Engineer: The target is a MORN repeat-containing protein from Verrucomicrobiae: MHHQRGSKSKVRCLRLVRFADIELRNAIGLALDNPSSIDFFDCLSYFKKEKAPFTGRAQGLDLEGNVMAEGFFVEGRPEGRWTRWHDNGYKREEFLITNGECCYVRHWDESGTSI

The starting binder is a nanobody, numbered sequentially along its chain: QVQLVESGGGPVEAGGSLRLSCAASGRTNNILNMAWFRQAPGKEREFLSVLQRLRGRISIADSVKGRFTMSRDPAKITVYLQMNGLKPEDTAVYYCAATSRVNSLALDNEDAYKDWGQGTQVTVSS

Co-folded model of the target and the binder:
């Protein structure tokens, strides 16, 4: 990801949504919301009824409303930093996705110690 | 370089159960997806299930849904395949596979995976 030239810090104005409001659609546009089925076609992530693939930030919450997962999408595909948390709020896993490939996964135990 | 080692296979009577394990070792710090496949003699490899780590999602093939379930060890890079109600047609070599690529729904294609285990034999007698 290239920042533009110039001296200003680039702050992304990304929408923040919930994973529950994102749906996968296959290449012919059918929504894939049945967890008992596997879609064997390439799919992209969309926010609700929007026609364009989602670009922005999404969060997954536990039953108590705590953020348990967060990640970025670019044109419907995972990209950038993806994070999962332990129930106690410490980071659990951190993934770096670049051009569709995971570069790093970092792990921490429930005490916040890197493993 | 990732090493995948399957275990838990063996002979079992029809109707019985087995639990397969796949342990990953070596350079495991970029694994995003781990999957189970099987291959019966003279047939192509068949997709069974996949764990997608980014969202913690497990998907299982319709052909074995209700009999097979996949799970993971929360503390390490190990996945399991619990197989119940085994039938003679489940006789096959079962393989574990892994990839670091983000392939959200092309993961039932064996070509999506770079790393493969040696396989473990499951033999179901009548």
């Amino acid at each position: 990801m290239h920042h533009q030239r110039g001296s200003k810090s680039k702050v992304r104005c990304l929408r923040l949504v919930r994973f529950a409001d994102i749906e996968l659609r296959n290449a012919i546009g059918l929504a894939l919301d049945n967890p008992s089925s596997i879609d064997f076609f390439d799919c992209l992530s969309y926010f609700k009824k929007e026609k364009a693939p989602f670009t922005g930030r999404a969060q997954g919450l536990d039953l108590e409303g705590n953020v348990m997962a967060e990640g970025f999408f670019v044109e419907g595909r995972p990209e950038g930093r993806w994070t999962r948390w332990h129930d106690n709020g410490y980071k659990r896993e951190e993934f770096l996705i670049t051009n569709g490939e995971c570069c790093y996964v970092r792990h921490w135990d429930e005490s916040g110690t890197s493993i | 370089q990732v090493q995948l080692v399957e275990s838990g296979g063996g002979p079992v009577e029809a109707g019985g159960s087995l639990r397969l394990s796949c342990a990953a070792s070596g350079r495991t710090n970029n694994i995003l997806n781990m999957a189970w496949f099987r291959q019966a003699p003279g047939k192509e490899r068949e997709f069974l299930s996949v764990l997608q780590r980014l969202r913690g999602r497990i998907s299982i093939a319709d052909s074995v849904k209700g009999r097979f379930t996949m799970s993971r060890d929360p503390a390490k890079i190990t996945v399991y395949l619990q197989m119940n109600g085994l039938k003679p047609e489940d006789t096959a070599v079962y393989y574990c596979a892994a990839t670091s690529r983000v392939n959200s729904l092309a993961l039932d294609n064996e070509d999506a995976y770079k790393d493969w285990g040696q396989g473990t034999q499951v033999t179901v007698s009548s």

Where does it sit?

Analyst: Mostly against the target's strands. Binder L32 in CDR1, L54 in CDR2 and V102 in CDR3 share a hydrophobic patch formed by target P78, W82, F95 and I97. All structures and binding changes here are computed, with no measurement to confirm them.

Engineer: Evaluate L to I at position 105 and D to R at 108: better binder, worse or equivalent?

Analyst: Predicted equivalent, so the baseline stays. In CDR3, R108 gains contact with target I38, while I105, like the leucine, only grazes target F41.

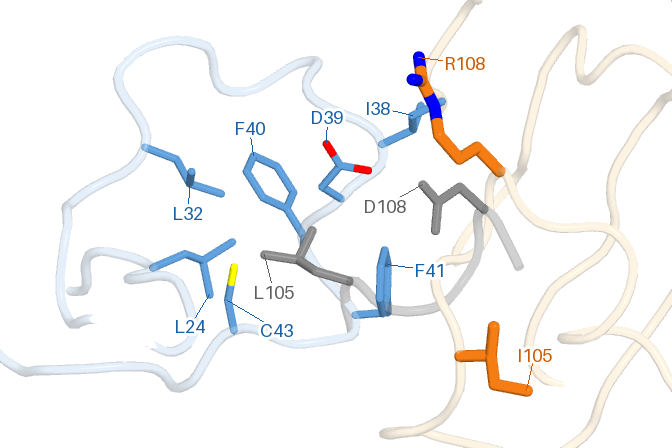
Mutations to I105 and R108 near target I38, F40 and F41, with old side chains gray, new ones orange and target residues blue. Here and below, any dashes link polar atoms that lie close in one sampled model; some don't hold up in repeat predictions, and the text doesn't count them.

Engineer: How do L to I at position 54 and S to G at 104 affect the bound state?

Analyst: It is predicted to be destabilised, with no reliable pose. Binder L54 contacts the whole hydrophobic patch while S104 is marginal, so isoleucine's different branching may fit poorly, though glycine could also loosen CDR3.

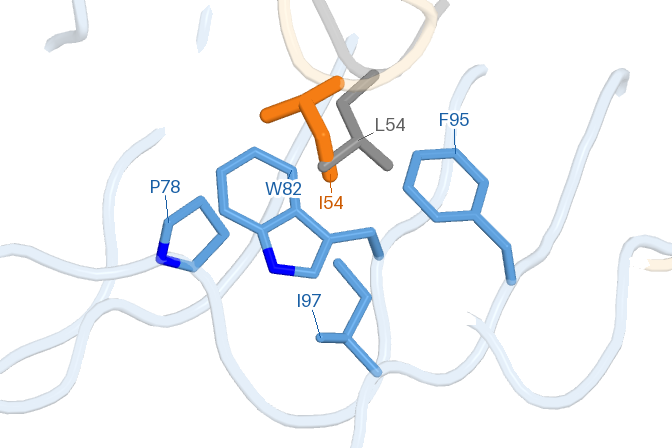
L to I at position 54, beside target P78, W82, F95 and I97.

Engineer: R to H at position 101 and L to H at 105: good or bad for binding?

Analyst: Neither, really. Predicted binding holds steady, although both side chains engage more closely: H101 hydrogen-bonds to target E101, and H105 rests against target F41.

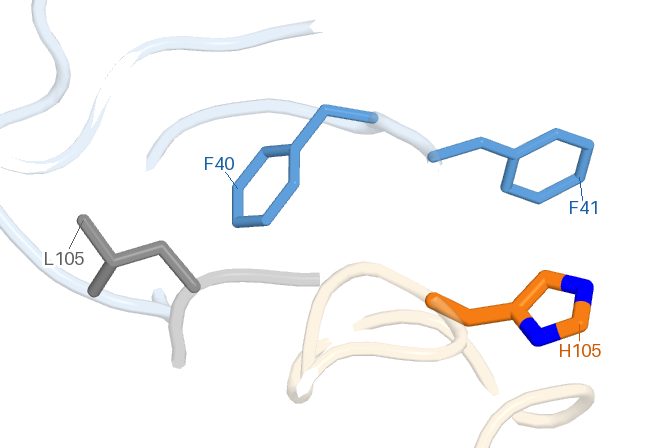
L to H at position 105 near target F40 and F41, with the old binder overlaid on the new pose.

Engineer: Can N to Y at position 29, R to K at 101 and D to N at 108 out-bind the baseline?

Analyst: No, the prediction is a tie. Position 29 loses its backbone hydrogen bond with target V105, perhaps offset by N108 meeting target P35 and binder R55 bonding to target F19's backbone.

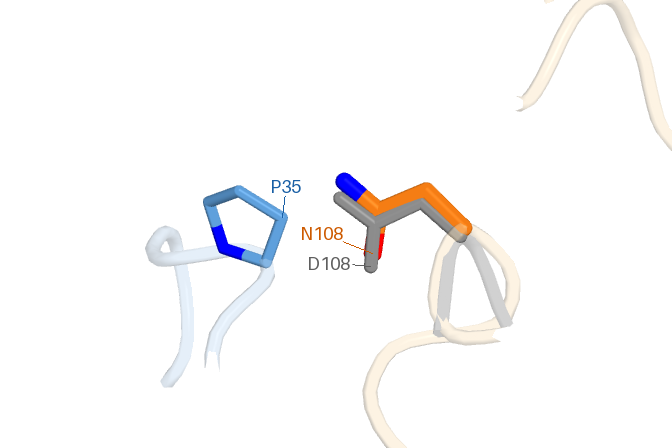
D to N at position 108 near target P35, with the old binder overlaid on the new pose.

Engineer: Might L to E at position 32, S to R at 100 and R to Y at 101 bind more poorly?

Analyst: Yes, poorer binding is expected, and the pose is uncertain. Glutamate brings charge where leucine covered target F95, I97 and C102, and arginine may crowd the spot where serine bonded to target E101.

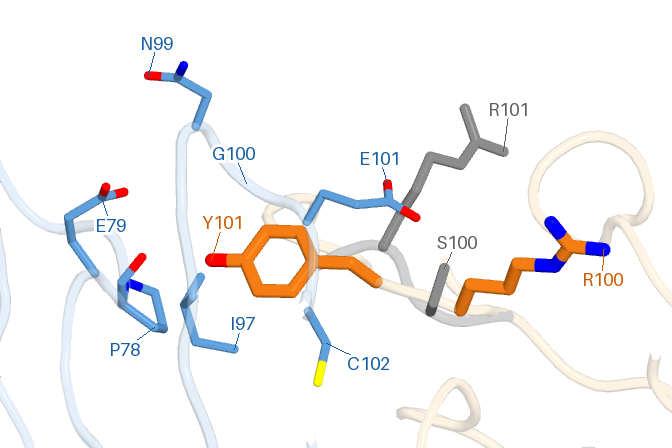
Mutations to R100 and Y101, overlaid on the earlier pose near target G100, E101 and C102.

Engineer: Evaluate R to Y at position 55, G to D at 56 and S to N at 100.

Analyst: A better binder by prediction, and the new baseline. Y55 lies against target W82, which arginine only brushed. D56 forms a salt bridge with target R92, where glycine offered nothing. N100 trades a hydrogen bond to target E101 for one to target C102's backbone. Any of these could contribute.

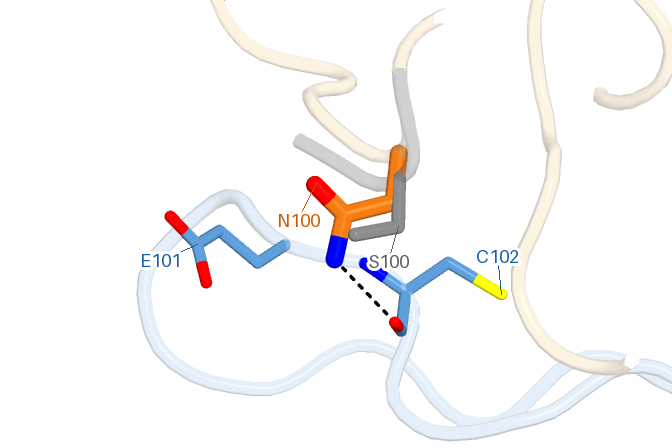
S to N at position 100, beside target E101 and C102.

Engineer: What happens to the bound state with Y to P at position 55, D to G at 56, S to V at 104 and A to S at 106?

Analyst: It is greatly destabilised in the prediction, with no dependable pose. Losing the ring against target W82 and the charge facing target R92 is a plausible cause, though A106's packing against target F40 may also suffer.

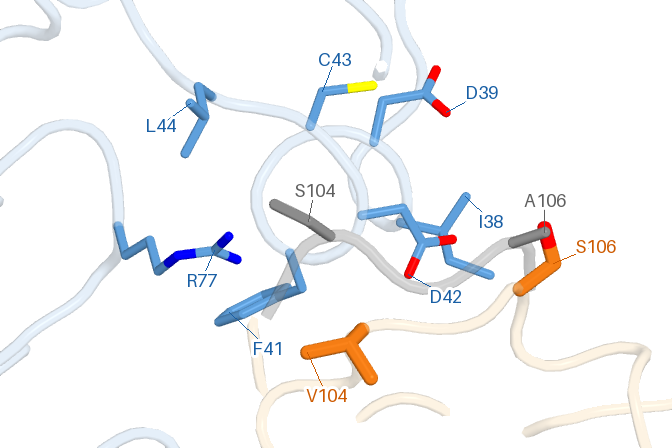
Mutations to V104 and S106 near target F41, D42 and R77.

Engineer: Q to N at position 52 and R to W at 53: good idea or bad?

Analyst: Good idea: predicted affinity rises sharply, and this becomes the baseline. W53 gives up arginine's salt bridge with target E93 and lies against target F95 and H107, which may suit a broad aromatic ring. N52 reaches target F41. The pose shifts, bringing framework F47 onto target I38 and moving Y55 from target W82 to F40.

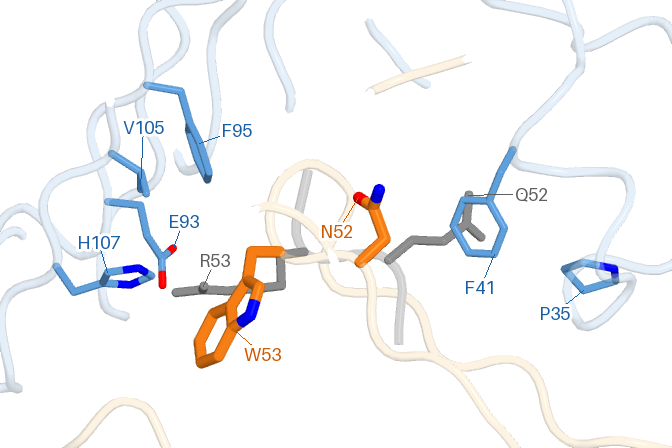
Mutations to N52 and W53 near target F41, E93, F95 and H107.

Engineer: Can W to R at position 53 and D to G at 56 beat the baseline?

Analyst: No, it is predicted to fall far short. R53 recovers its bridge to target E93, but G56 loses the bridge to target R92 and the packing against target R84. The recovered pairing apparently cannot replace tryptophan and aspartate together.

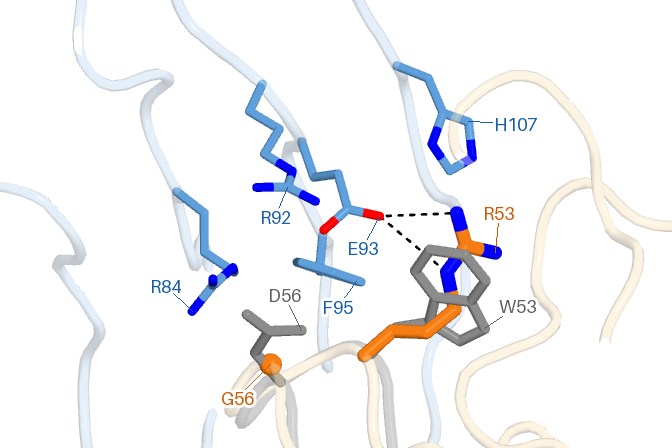
Mutations to R53 and G56 near target R84, R92, E93 and H107.

Engineer: Might N to S at position 103, A to S at 106 and D to S at 108 weaken binding?

Analyst: No, similar binding is expected. S103 gains a hydrogen bond to target R77, while position 106 still skims target D42 and 108 still meets target I38.

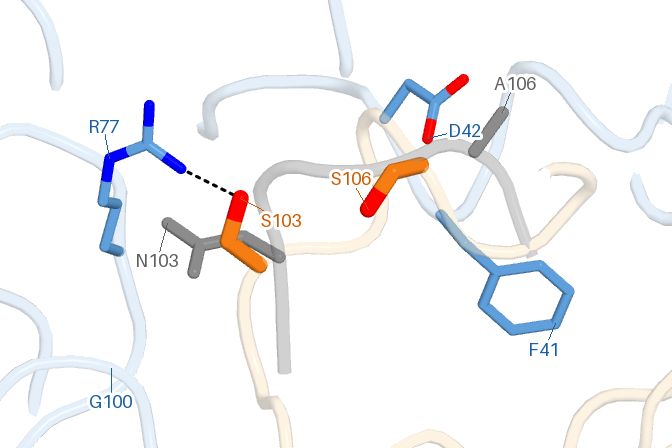
Mutations to S103 and S106 near target D42 and R77.

Engineer: Evaluate N to P at position 30, I to F at 31, L to S at 54 and N to D at 100.

Analyst: A far worse binder by prediction, without a trustworthy pose. Serine is probably too small and polar for L54's hydrophobic patch, and D100 may repel target E101. The CDR1 residues had little contact, but their replacements could reshape the loop.

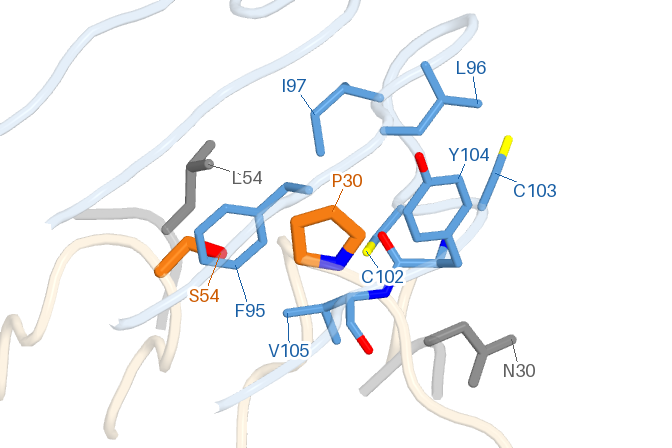
Mutations to P30 and S54, overlaid on the earlier pose near target F95, I97 and C102.

Engineer: How would you characterise the bound state after L to Y at position 54 and D to N at 56?

Analyst: Strongly destabilised as modelled, with no clear placement. Tyrosine may be too bulky for leucine's place on the patch, and neutral asparagine cannot keep the salt bridge with target R92.

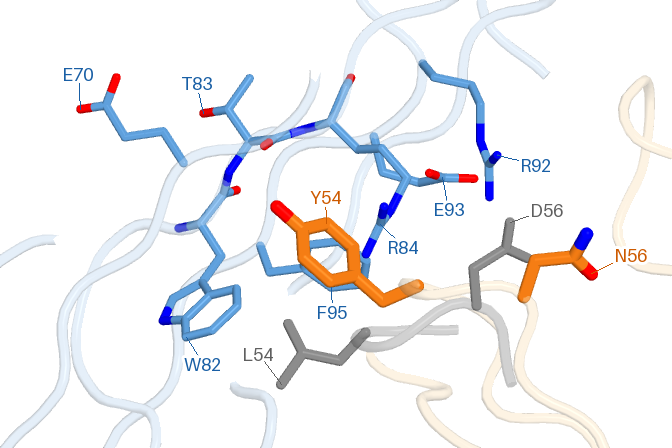
Mutations to Y54 and N56, overlaid on the earlier pose near target W82, R92 and F95.

Engineer: R to K at position 57, S to G at 104, L to E at 105 and A to S at 106: good idea or bad?

Analyst: Good idea: computed affinity rises, and all four join the baseline. K57 keeps contact with target F40 and swaps a bond to target P35's backbone for packing against target S37. S106 now hydrogen-bonds to target D42, which it only skimmed in an earlier mutant. G104 and E105 remain peripheral but may help position it.

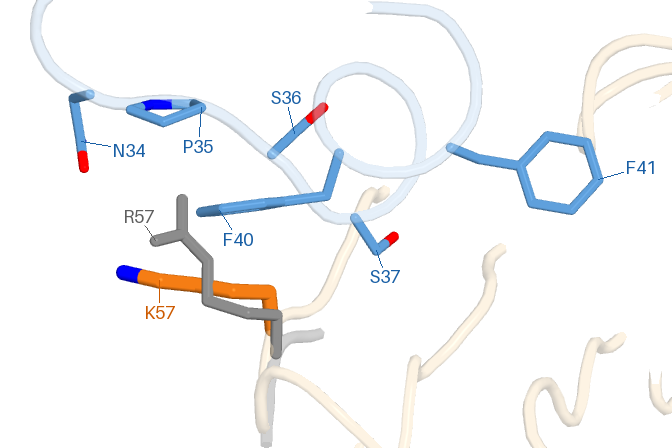
R to K at position 57, beside target P35, S37 and F40.

Engineer: Can N to K at position 30, N to S at 100 and E to L at 105 out-bind that baseline?

Analyst: No, it ties in the prediction and is not kept. Position 30 moves from target C102 to C103, S100 regains its bond to target E101 while keeping the backbone pairing, and L105 stays marginal.

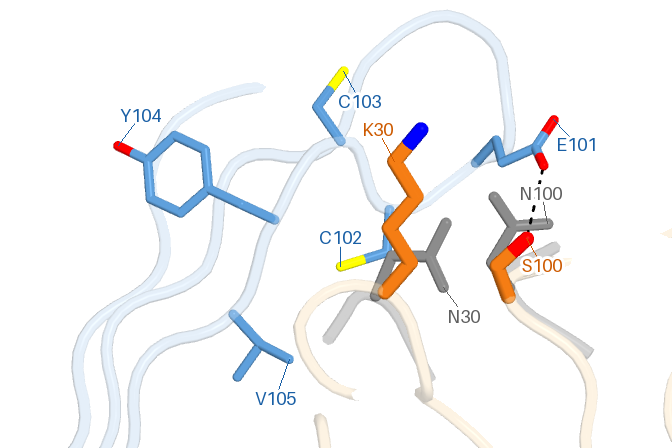
Mutations to K30 and S100 near target E101, C102 and C103.

Engineer: Might S to T at position 59, G to L at 104 and L to Y at 107 bind more poorly?

Analyst: Yes, poorer binding is expected. S59 hydrogen-bonds with target S36, S37 and I38, whereas threonine holds only S37, perhaps hindered by its extra methyl. Y107 also loses leucine's contact with target F41.

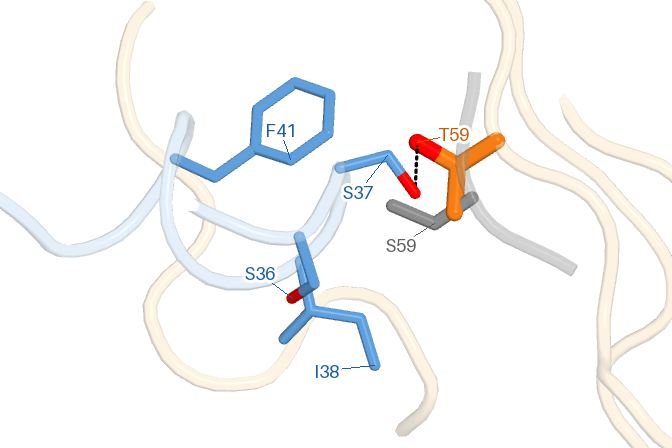
S to T at position 59, beside target S36, S37 and I38.

Engineer: Evaluate V to T at position 102 and S to N at 106.

Analyst: A far worse binder, the prediction says. N106 loses the bond to target D42. T102 keeps valine's contacts and adds a bond to target G100's backbone, so the contacts hardly explain so large a drop. Burying a hydroxyl against target P78 and I97 may be costly.

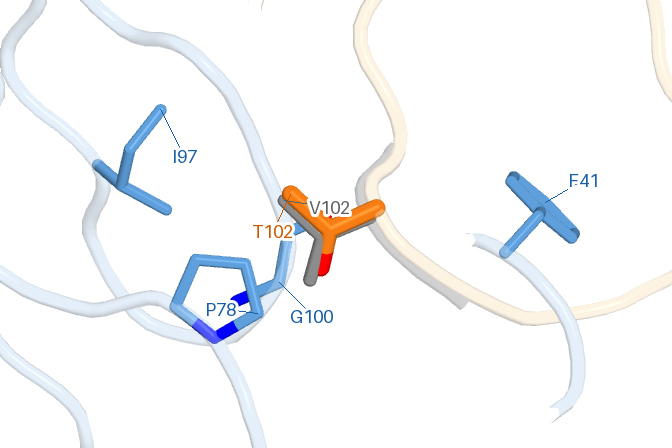
V to T at position 102, beside target P78, I97 and G100.

Engineer: Which design comes out best?

Analyst: The baseline carrying N52, W53, Y55, D56, K57, N100, G104, E105 and S106, predicted to bind far better than the start: QVQLVESGGGPVEAGGSLRLSCAASGRTNNILNMAWFRQAPGKEREFLSVLNWLYDKISIADSVKGRFTMSRDPAKITVYLQMNGLKPEDTAVYYCAATNRVNGESLDNEDAYKDWGQGTQVTVSS

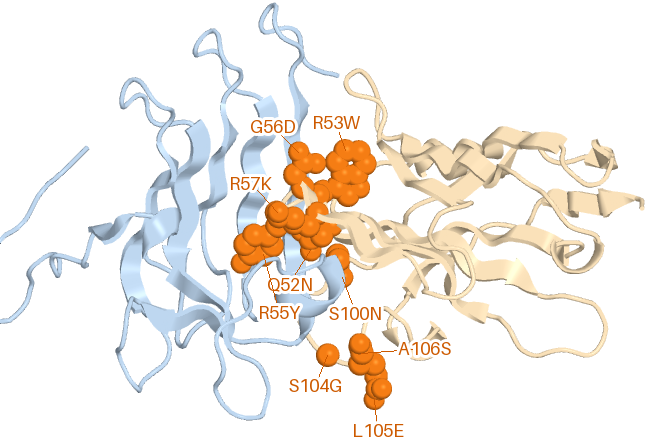
The final complex, with the target pale blue, the binder pale orange and side chains that differ from the start as orange spheres.

Engineer: What does this target want from a binder?

Analyst: The mutations come in groups, so individual roles are inferred. The predictions favor aliphatic L32, L54 and V102 on the hydrophobic patch, an aromatic at 53 against target F95 and H107, another at 55 near target F40 and W82, and an acid at 56 facing target R92. Around the target's helix, they favor small hydrogen-bonding serines at 59 and 106, with leucine at 107. Binder positions 101, 105 and 108 tolerate variety. The predictions argue against putting polar groups on the patch, reshaping L54, neutralising D56 or enlarging those serines.